Researcher: The target is glutathione S-transferase from Actinomycetes.

Target sequence: MTDLLHLCSEQEWATYRAAGEIVPPSLTTDGFVHLSTPEQVHLPANRLFRGRTDLVVLHVDPEALPGEVRWEPGVPGDPASMRFPHHYAAIPTGAVRRVESFPPGDDGLFG

Starting minibinder: YSEPEAIARRIVPEAEQAGLREMRALNARLKAQGLSEEEIDRRKDAFQNGFFKRREALIKALERRLGLPGFNPYEQ

Predicted starting complex, target first:
């Protein structure tokens, strides 16, 4: 089963690692942690983080996830066909198999 | 996957990659024209919004033509 990916900043990852849990703002505001497949991660990266040079990708083992995963539109108003995996709980950092720097190209675009 | 679904699962990522190539070409062209980074970013935003509409239309066409209601190209 292919790893699921979480995009965050290097600083956010440092905070999560110290706490032992991935607890992004979306968990509080929306009830879930945003994930994506490797094939789709460039979509949110270019939509939400274009030009950011401080991003990492957390490779998450889907079999280590403690909560429910639902495939839902990434933001309200997106079509049903544009679904991303959402994890409805914090993700323990022990589920992270590796962390990868995720820089944009010279044009600020990812992918 | 069934053959129709396998075809759709190849087509959508390929169209997404083509859209990314188009946005990169747009960025290069606008830089060559001397537009500011802020202006180029606005043009990339507009392009991306249009691309998402075209992507939705493509998926709806595939759903209709191949009998794949509710199709999600990335869900395993």
């Amino acid at each position: 089963m292919t790893d699921l990916l979480h995009l965050c900043s290097e600083q956010e990852w440092a905070t999560y690692r110290a706490a032992g849990e991935i607890v992004p703002p979306s968990l509080t505001t929306d009830g879930f942690v945003h994930l994506s497949t490797p094939e789709q991660v460039h979509l949110p990266a270019n939509r939400l983080f274009r030009g950011r040079t401080d991003l990492v990708v957390l490779h998450v083992d889907p079999e280590a996830l403690p909560g429910e995963v639902r495939w839902e539109p990434g933001v309200p108003g997106d079509p049903a066909s544009m679904r991303f995996p959402h994890h409805y709980a914090a993700i323990p950092t022990g589920a992270v198999r590796r962390v990868e720097s995720f820089p944009p190209g010279d044009d600020g675009l990812f992918g | 996957y069934s053959e129709p679904e396998a075809i759709a699962r190849r087509i959508v990522p390929e169209a997404e990659q083509a859209g990314l190539r188009e946005m990169r070409a747009l960025n290069a062209r606008l830089k060559a024209q001397g537009l500011s980074e802020e202006e180029i970013d606005r043009r990339k935003d507009a392009f991306q919004n249009g691309f998402f509409k075209r992507r939705e239309a493509l998926i709806k066409a595939l759903e209709r033509r191949l009998g794949l209601p509710g199709f999600n190209p990335y869900e395993q």

All structures and binding outcomes here are computer predictions, not measurements.

What happens with the binder substitutions E16->L and K53->W?

Modeller: E16, on helix 1, only grazes the target's H42 and L43, and K53, on helix 2, has no lasting partner. Predicted affinity increases greatly, and this mutant becomes the template, the design that subsequent mutants are made from and compared with. L16 rests against target Q40 and L43, and W53 against target P79. Replacing charges with hydrophobic groups probably buries more nonpolar surface, though this pair alone cannot divide the credit.

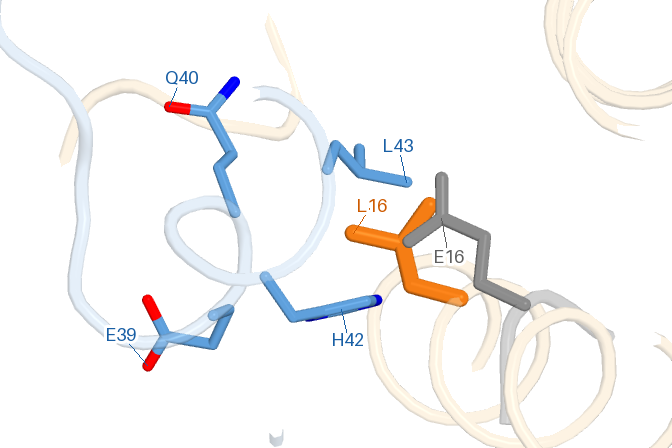
E16->L near target E39, Q40, H42 and L43, with the old side chain gray, the new one orange and target residues blue. The close-ups each come from a single predicted structure, whose polar contacts are dashed; the text counts only contacts that most of the models share.

Researcher: How does L20->G fare?

Modeller: L20, on helix 1, lies against the target's H42 and G111. The modelled interface deteriorates sharply. Glycine keeps neither contact, so it probably leaves a gap, and its flexibility may also loosen the helix.

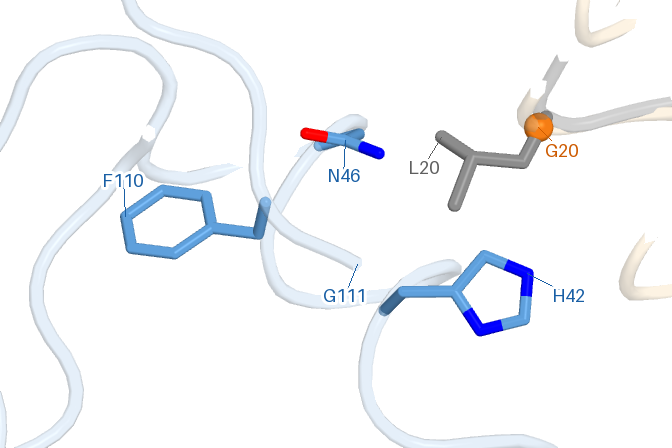
L20->G beside target H42, N46, F110 and G111.

Researcher: What about Q48->N with F52->R, on helix 2?

Modeller: Q48 hydrogen-bonds to the backbone of target L43 and leans on R47, while F52 sits among target L43, D78, P79 and M82. This mutant is expected to be a much weaker binder. It has no reliable placement on the target, so its contacts are unknown. A charge in that largely nonpolar patch could be costly, as could shortening residue 48.

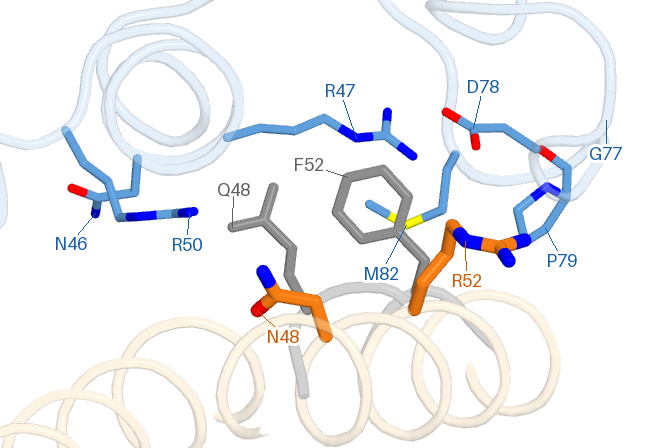
F52->R and Q48->N overlaid on the template's pose, near target R47, D78, P79 and M82.

Researcher: And R24->Q with N27->H, on helix 1?

Modeller: R24 forms a salt bridge with target D107 and hydrogen-bonds to the target backbone at L109 and G111. Both R24 and N27 also touch L109. Predicted affinity decreases steeply, and the binding geometry becomes uncertain. Glutamine lacks arginine's charge and reach, so it probably cannot sustain that network, although the histidine may contribute too.

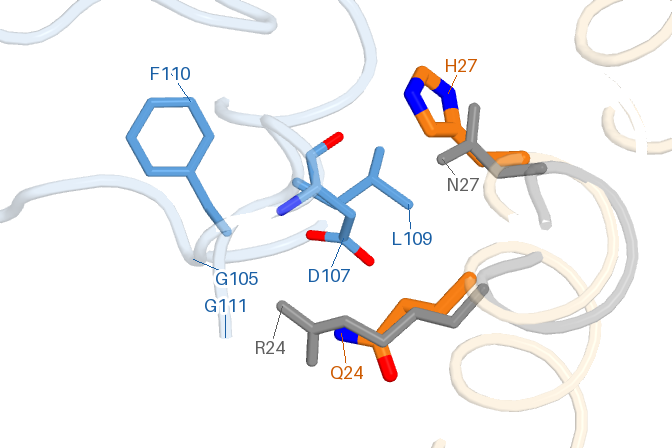
R24->Q and N27->H superimposed on the template's pose, near target D107, L109 and G111.

Researcher: What does L20->Y do?

Modeller: It replaces the leucine that meets target H42 and G111. The substitution is predicted to be strongly deleterious, with no trustworthy pose to inspect. Since glycine also does poorly, I infer a site that needs filling but cannot readily accommodate a large, rigid ring.

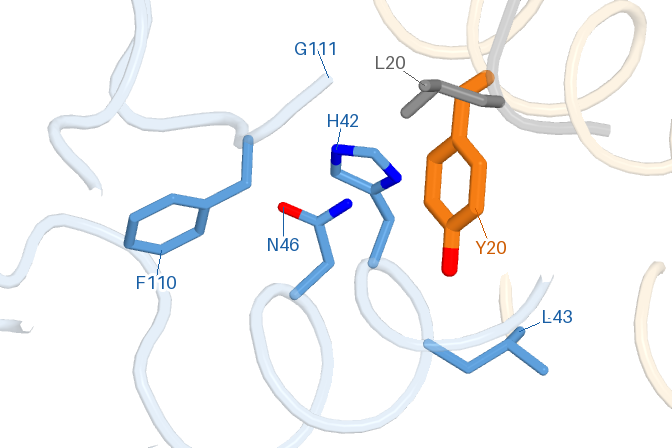
L20->Y with target H42, L43, N46, F110 and G111.

Researcher: How about W53->L?

Modeller: W53 covers target P79. The mutant underperforms in silico. Leucine only brushes the proline, and new hydrogen bonds from binder N27 and E56 to the target backbone do not compensate. Aromatic faces stack well on proline rings, which may explain the preference for tryptophan.

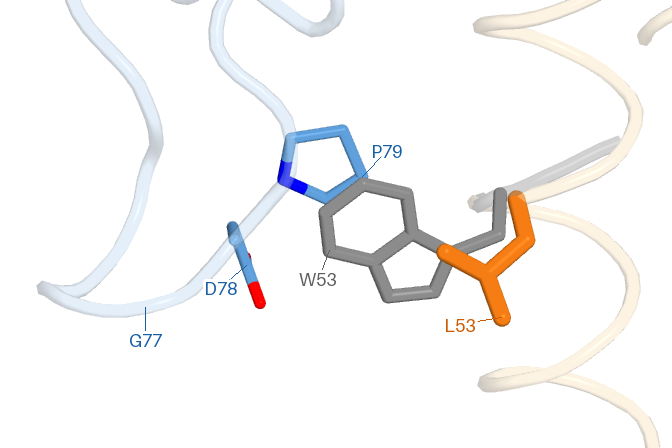
W53->L next to target G77, D78 and P79.

Researcher: What follows from Y74->F, in the binder's loop?

Modeller: Y74 nestles among target Q40, W71, M82 and R83. The modelled interface improves, and F74 joins the template. The ring still meets Q40, W71 and M82, though no longer R83, and binder E56 gains contact with target S81. Only a hydroxyl is removed, which suggests that this polar group is awkward to bury here.

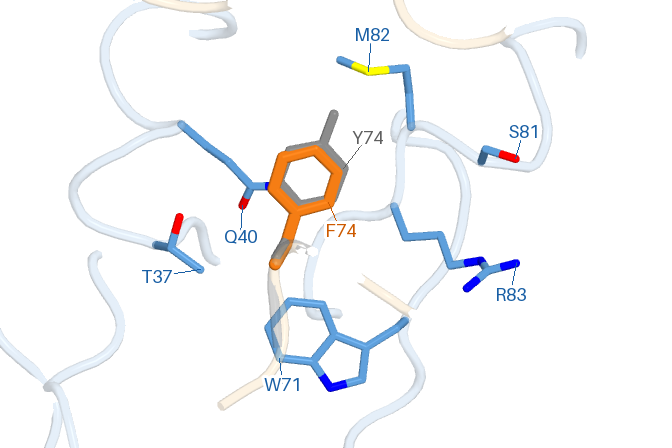
Y74->F among target Q40, W71, M82 and R83.

Researcher: And K60->E together with F74->Y?

Modeller: K60, on helix 2, skims target S81, and F74 contacts target Q40, W71 and M82. There is a large decrease in predicted affinity. E60 has no stable contact, while Y74 keeps the ring's partners. Restoring the hydroxyl plausibly accounts for some of the loss, but the contacts do not explain its size.

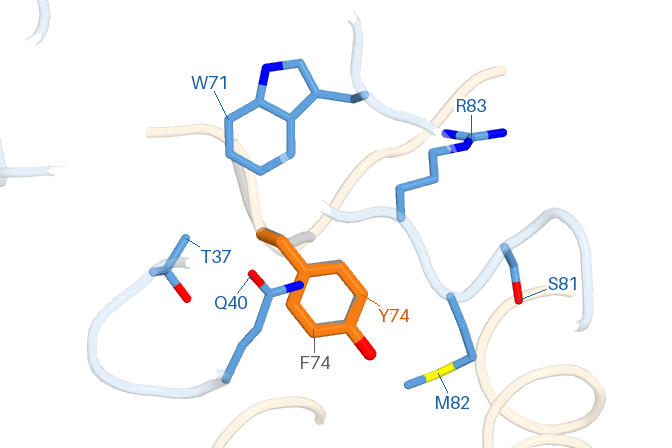
F74->Y among target Q40, W71, M82 and R83.

Researcher: What about P13->R with N49->E?

Modeller: P13, on helix 1, touches target E39, while N49, on helix 2, has no regular partner. The pair is predicted to be neutral, so the template stays. R13 touches E39 without forming a salt bridge, and E49 remains unengaged. Both positions may be exposed enough to tolerate a charge.

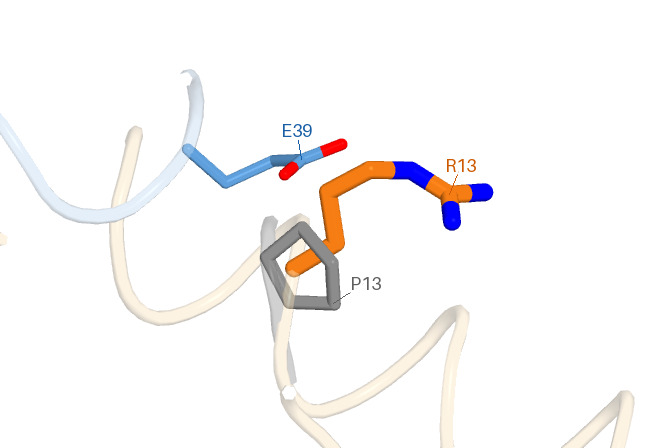
P13->R beside target E39.

Researcher: How do the loop substitutions N72->K and E75->F fare?

Modeller: N72 lightly touches target W71 and R83, and E75 rests on W71. The mutant underperforms by a wide margin in silico. F75 still meets W71, but K72 has no steady partner, and binder F74 loses target W71 and M82. The pair appears to unseat the neighbouring ring, which may be the main cost.

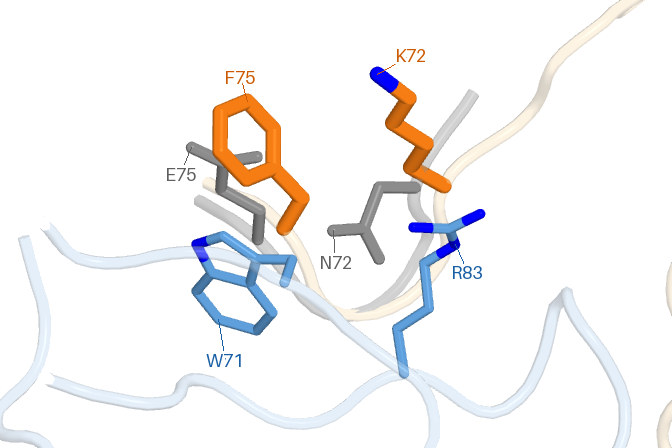
E75->F and N72->K near target W71 and R83.

Researcher: What happens with N49->Y and K60->H?

Modeller: N49 makes no sustained target contact, and K60 only grazes target S81. Predicted affinity decreases. Neither new side chain engages the target, and binder F51 gains contact with target L43, so the contacts offer no clear explanation.

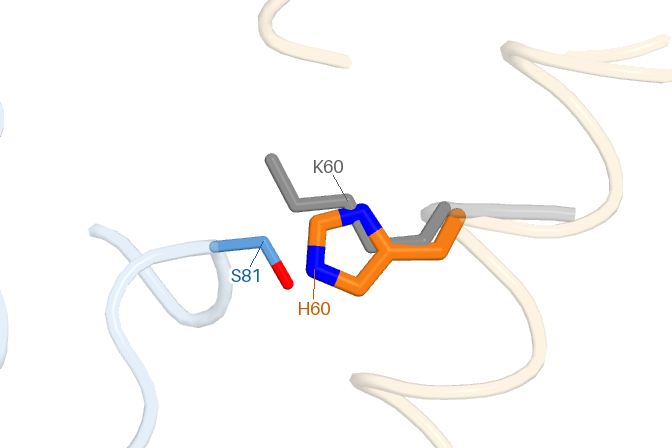
K60->H near target S81.

Researcher: And N27->W with N72->F?

Modeller: In this template both asparagines make only glancing contacts, N27 with target D107 and L109, and N72 with target W71 and R83. A far weaker binder is expected, and no dependable pose emerges. One or both sites may lack room for an aromatic ring, since light contact need not mean free space.

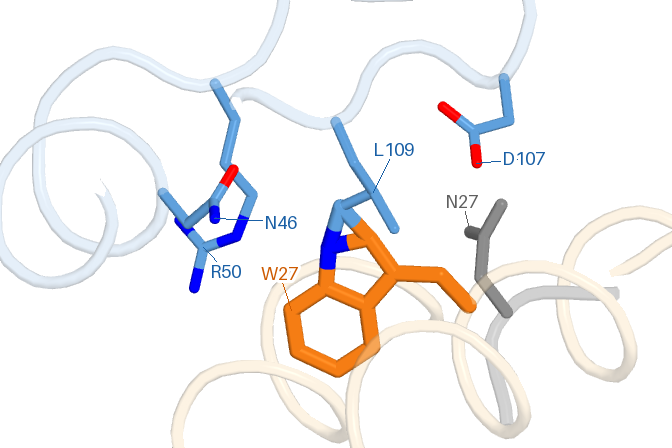
N27->W with target N46, R50, D107 and L109.

Researcher: What do D41->Y and I59->Y do on helix 2?

Modeller: D41 forms a salt bridge with target R50, and I59 lies against target S81. The modelled interface deteriorates markedly. Y41 touches R50 and hydrogen-bonds to the backbone of target R47, while Y59 stays on S81. Binder L16 also loses target L43, and binder K44 moves off R50. Losing the salt bridge is a plausible cause, but neither substitution is tested alone.

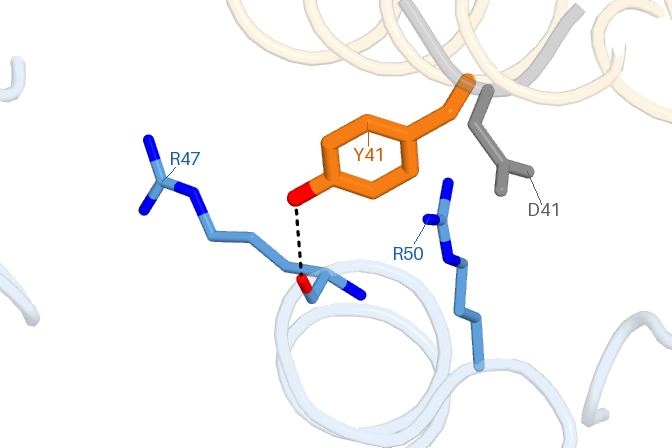
D41->Y beside target R47 and R50.

Researcher: How about F52->L with F71->Y?

Modeller: F52 is surrounded by target L43, D78, P79, M82 and F84, while the loop's F71 just reaches target R83. The combination is predicted to be deleterious. L52 retains only P79, and Y71 remains marginal. Leucine seems too small to span the patch, although an effect from the tyrosine cannot be excluded.

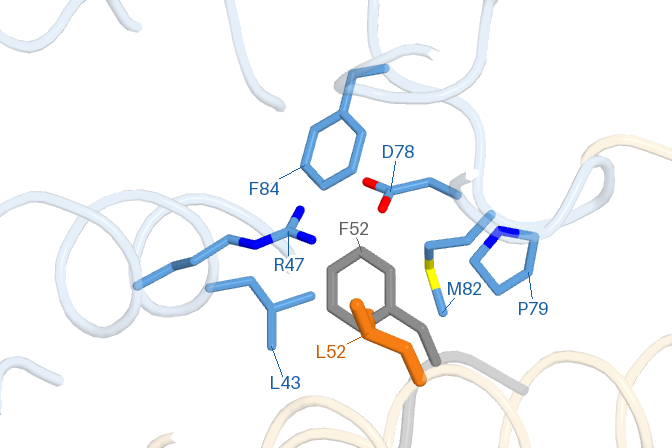
F52->L among target L43, D78, P79, M82 and F84.

Researcher: What about N72->L alone?

Modeller: N72 sits at the fringe of target W71 and R83. This mutant is expected to be a weaker binder. L72 finds no lasting partner, and distant contacts shift, with binder L16 losing target L43 and gaining E39. Asparagine may help shape the loop, which would fit the predicted losses in the mutants carrying lysine or phenylalanine here.

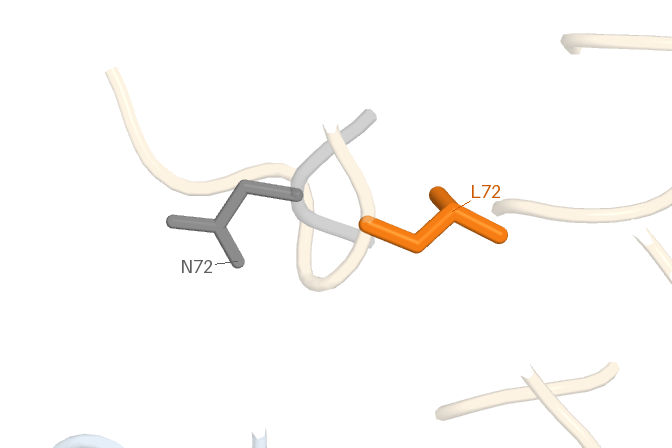
N72->L with the old binder overlaid on the new pose and no target residue close enough to draw.

Researcher: And F74->E with E75->V?

Modeller: F74 lies against target Q40, W71 and M82, and E75 against W71. Predicted affinity goes down. Both new residues touch W71, but position 74 loses Q40 and M82. A carboxylate is probably a poor replacement for a ring in this partly nonpolar site, while valine's share is unresolved.

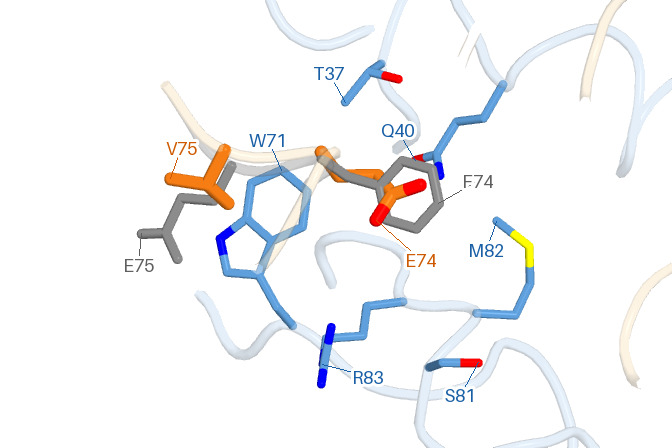
F74->E and E75->V near target Q40, W71, M82 and R83.

Researcher: What happens with K44->L and Q48->R, on helix 2?

Modeller: K44 presses against target R50, bringing positive charges together. Q48 touches target R47 and hydrogen-bonds to the backbone of L43. The mutant outperforms the template in silico, and both substitutions are carried forward. L44 keeps the R50 contact without the repulsion, and binder N27 and K31 gain hydrogen bonds to the backbone of target D107. R48 stays on R47, but loses the hydrogen bond and introduces its own like-charge pairing. Relief at position 44 may outweigh that, though the two effects are not separated.

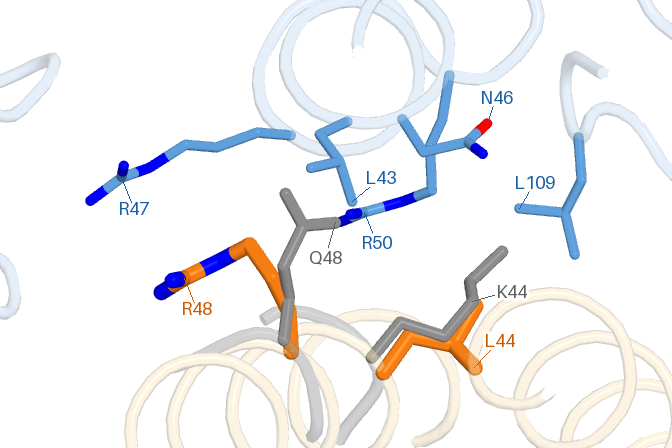
Q48->R and K44->L with target L43, R47, R50 and L109.

Researcher: How does K60->E fare alone?

Modeller: K60 makes only faint contact with target S81. Predicted affinity is essentially unchanged, and the template keeps lysine. E60 grazes S81 in the same way. This points toward F74->Y as the main liability in the earlier pair, although the template has changed since then.

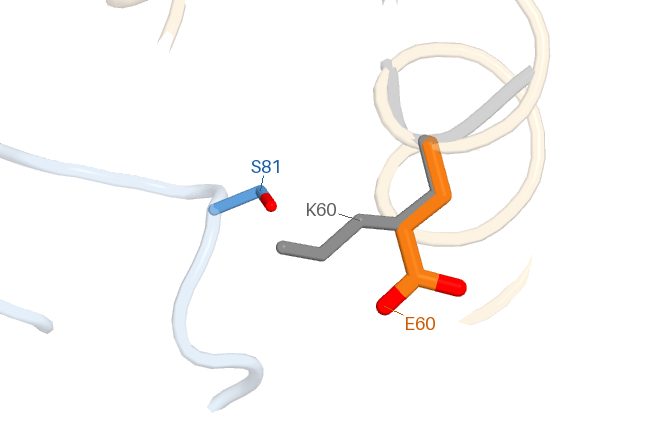
K60->E near target S81.

Researcher: Which design ranks highest in the series?

Modeller: The one carrying E16->L, K44->L, Q48->R, K53->W and Y74->F. It is expected to be a much stronger binder than the starting design, and its interface is predicted with confidence.

Final sequence: YSEPEAIARRIVPEALQAGLREMRALNARLKAQGLSEEEIDRRLDAFRNGFFWRREALIKALERRLGLPGFNPFEQ

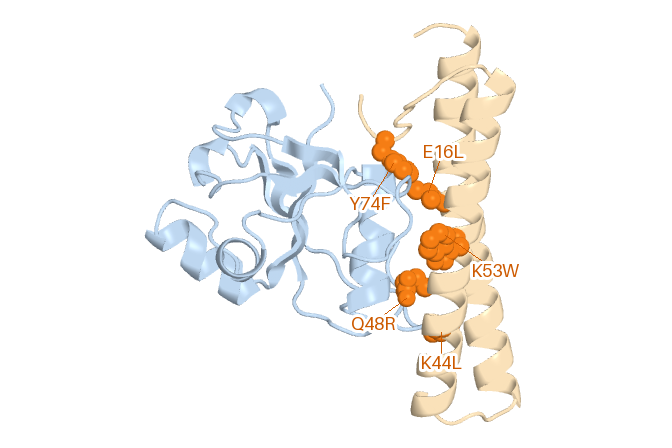
The whole final complex, with the target pale blue, the binder pale orange and side chains that differ from the start as orange spheres.

Researcher: What does this target want from a binder?

Modeller: The predictions favor nonpolar side chains sized to their sites. On helix 1, that means L16 against target L43 and L20 against target H42 and G111, with M23 resting on target L109. Aromatic rings are preferred elsewhere, with F52 spanning target L43, P79 and M82, W53 covering P79, and F74 meeting target Q40, W71 and M82.

Around these, the favored design has complementary polar groups. Binder R24 pairs with target D107 and, along with N27 and K31, hydrogen-bonds to the backbone of that target loop. Binder D41 and D45 pair with target R50, and the neighbouring binder residues L44 and R48 are favored as a combination.

The predictions argue against glycine or tyrosine at binder position 20, leucine at 53, tyrosine at 74, and replacing N72, despite its slight contact. Paired substitutions also suggest, less directly, avoiding a charge at 52 or 74, a smaller residue at 52, bulky rings at 27, and loss of the salt bridges at 24 and 41. R13 with E49, or E60 alone, appears tolerated but brings no predicted gain.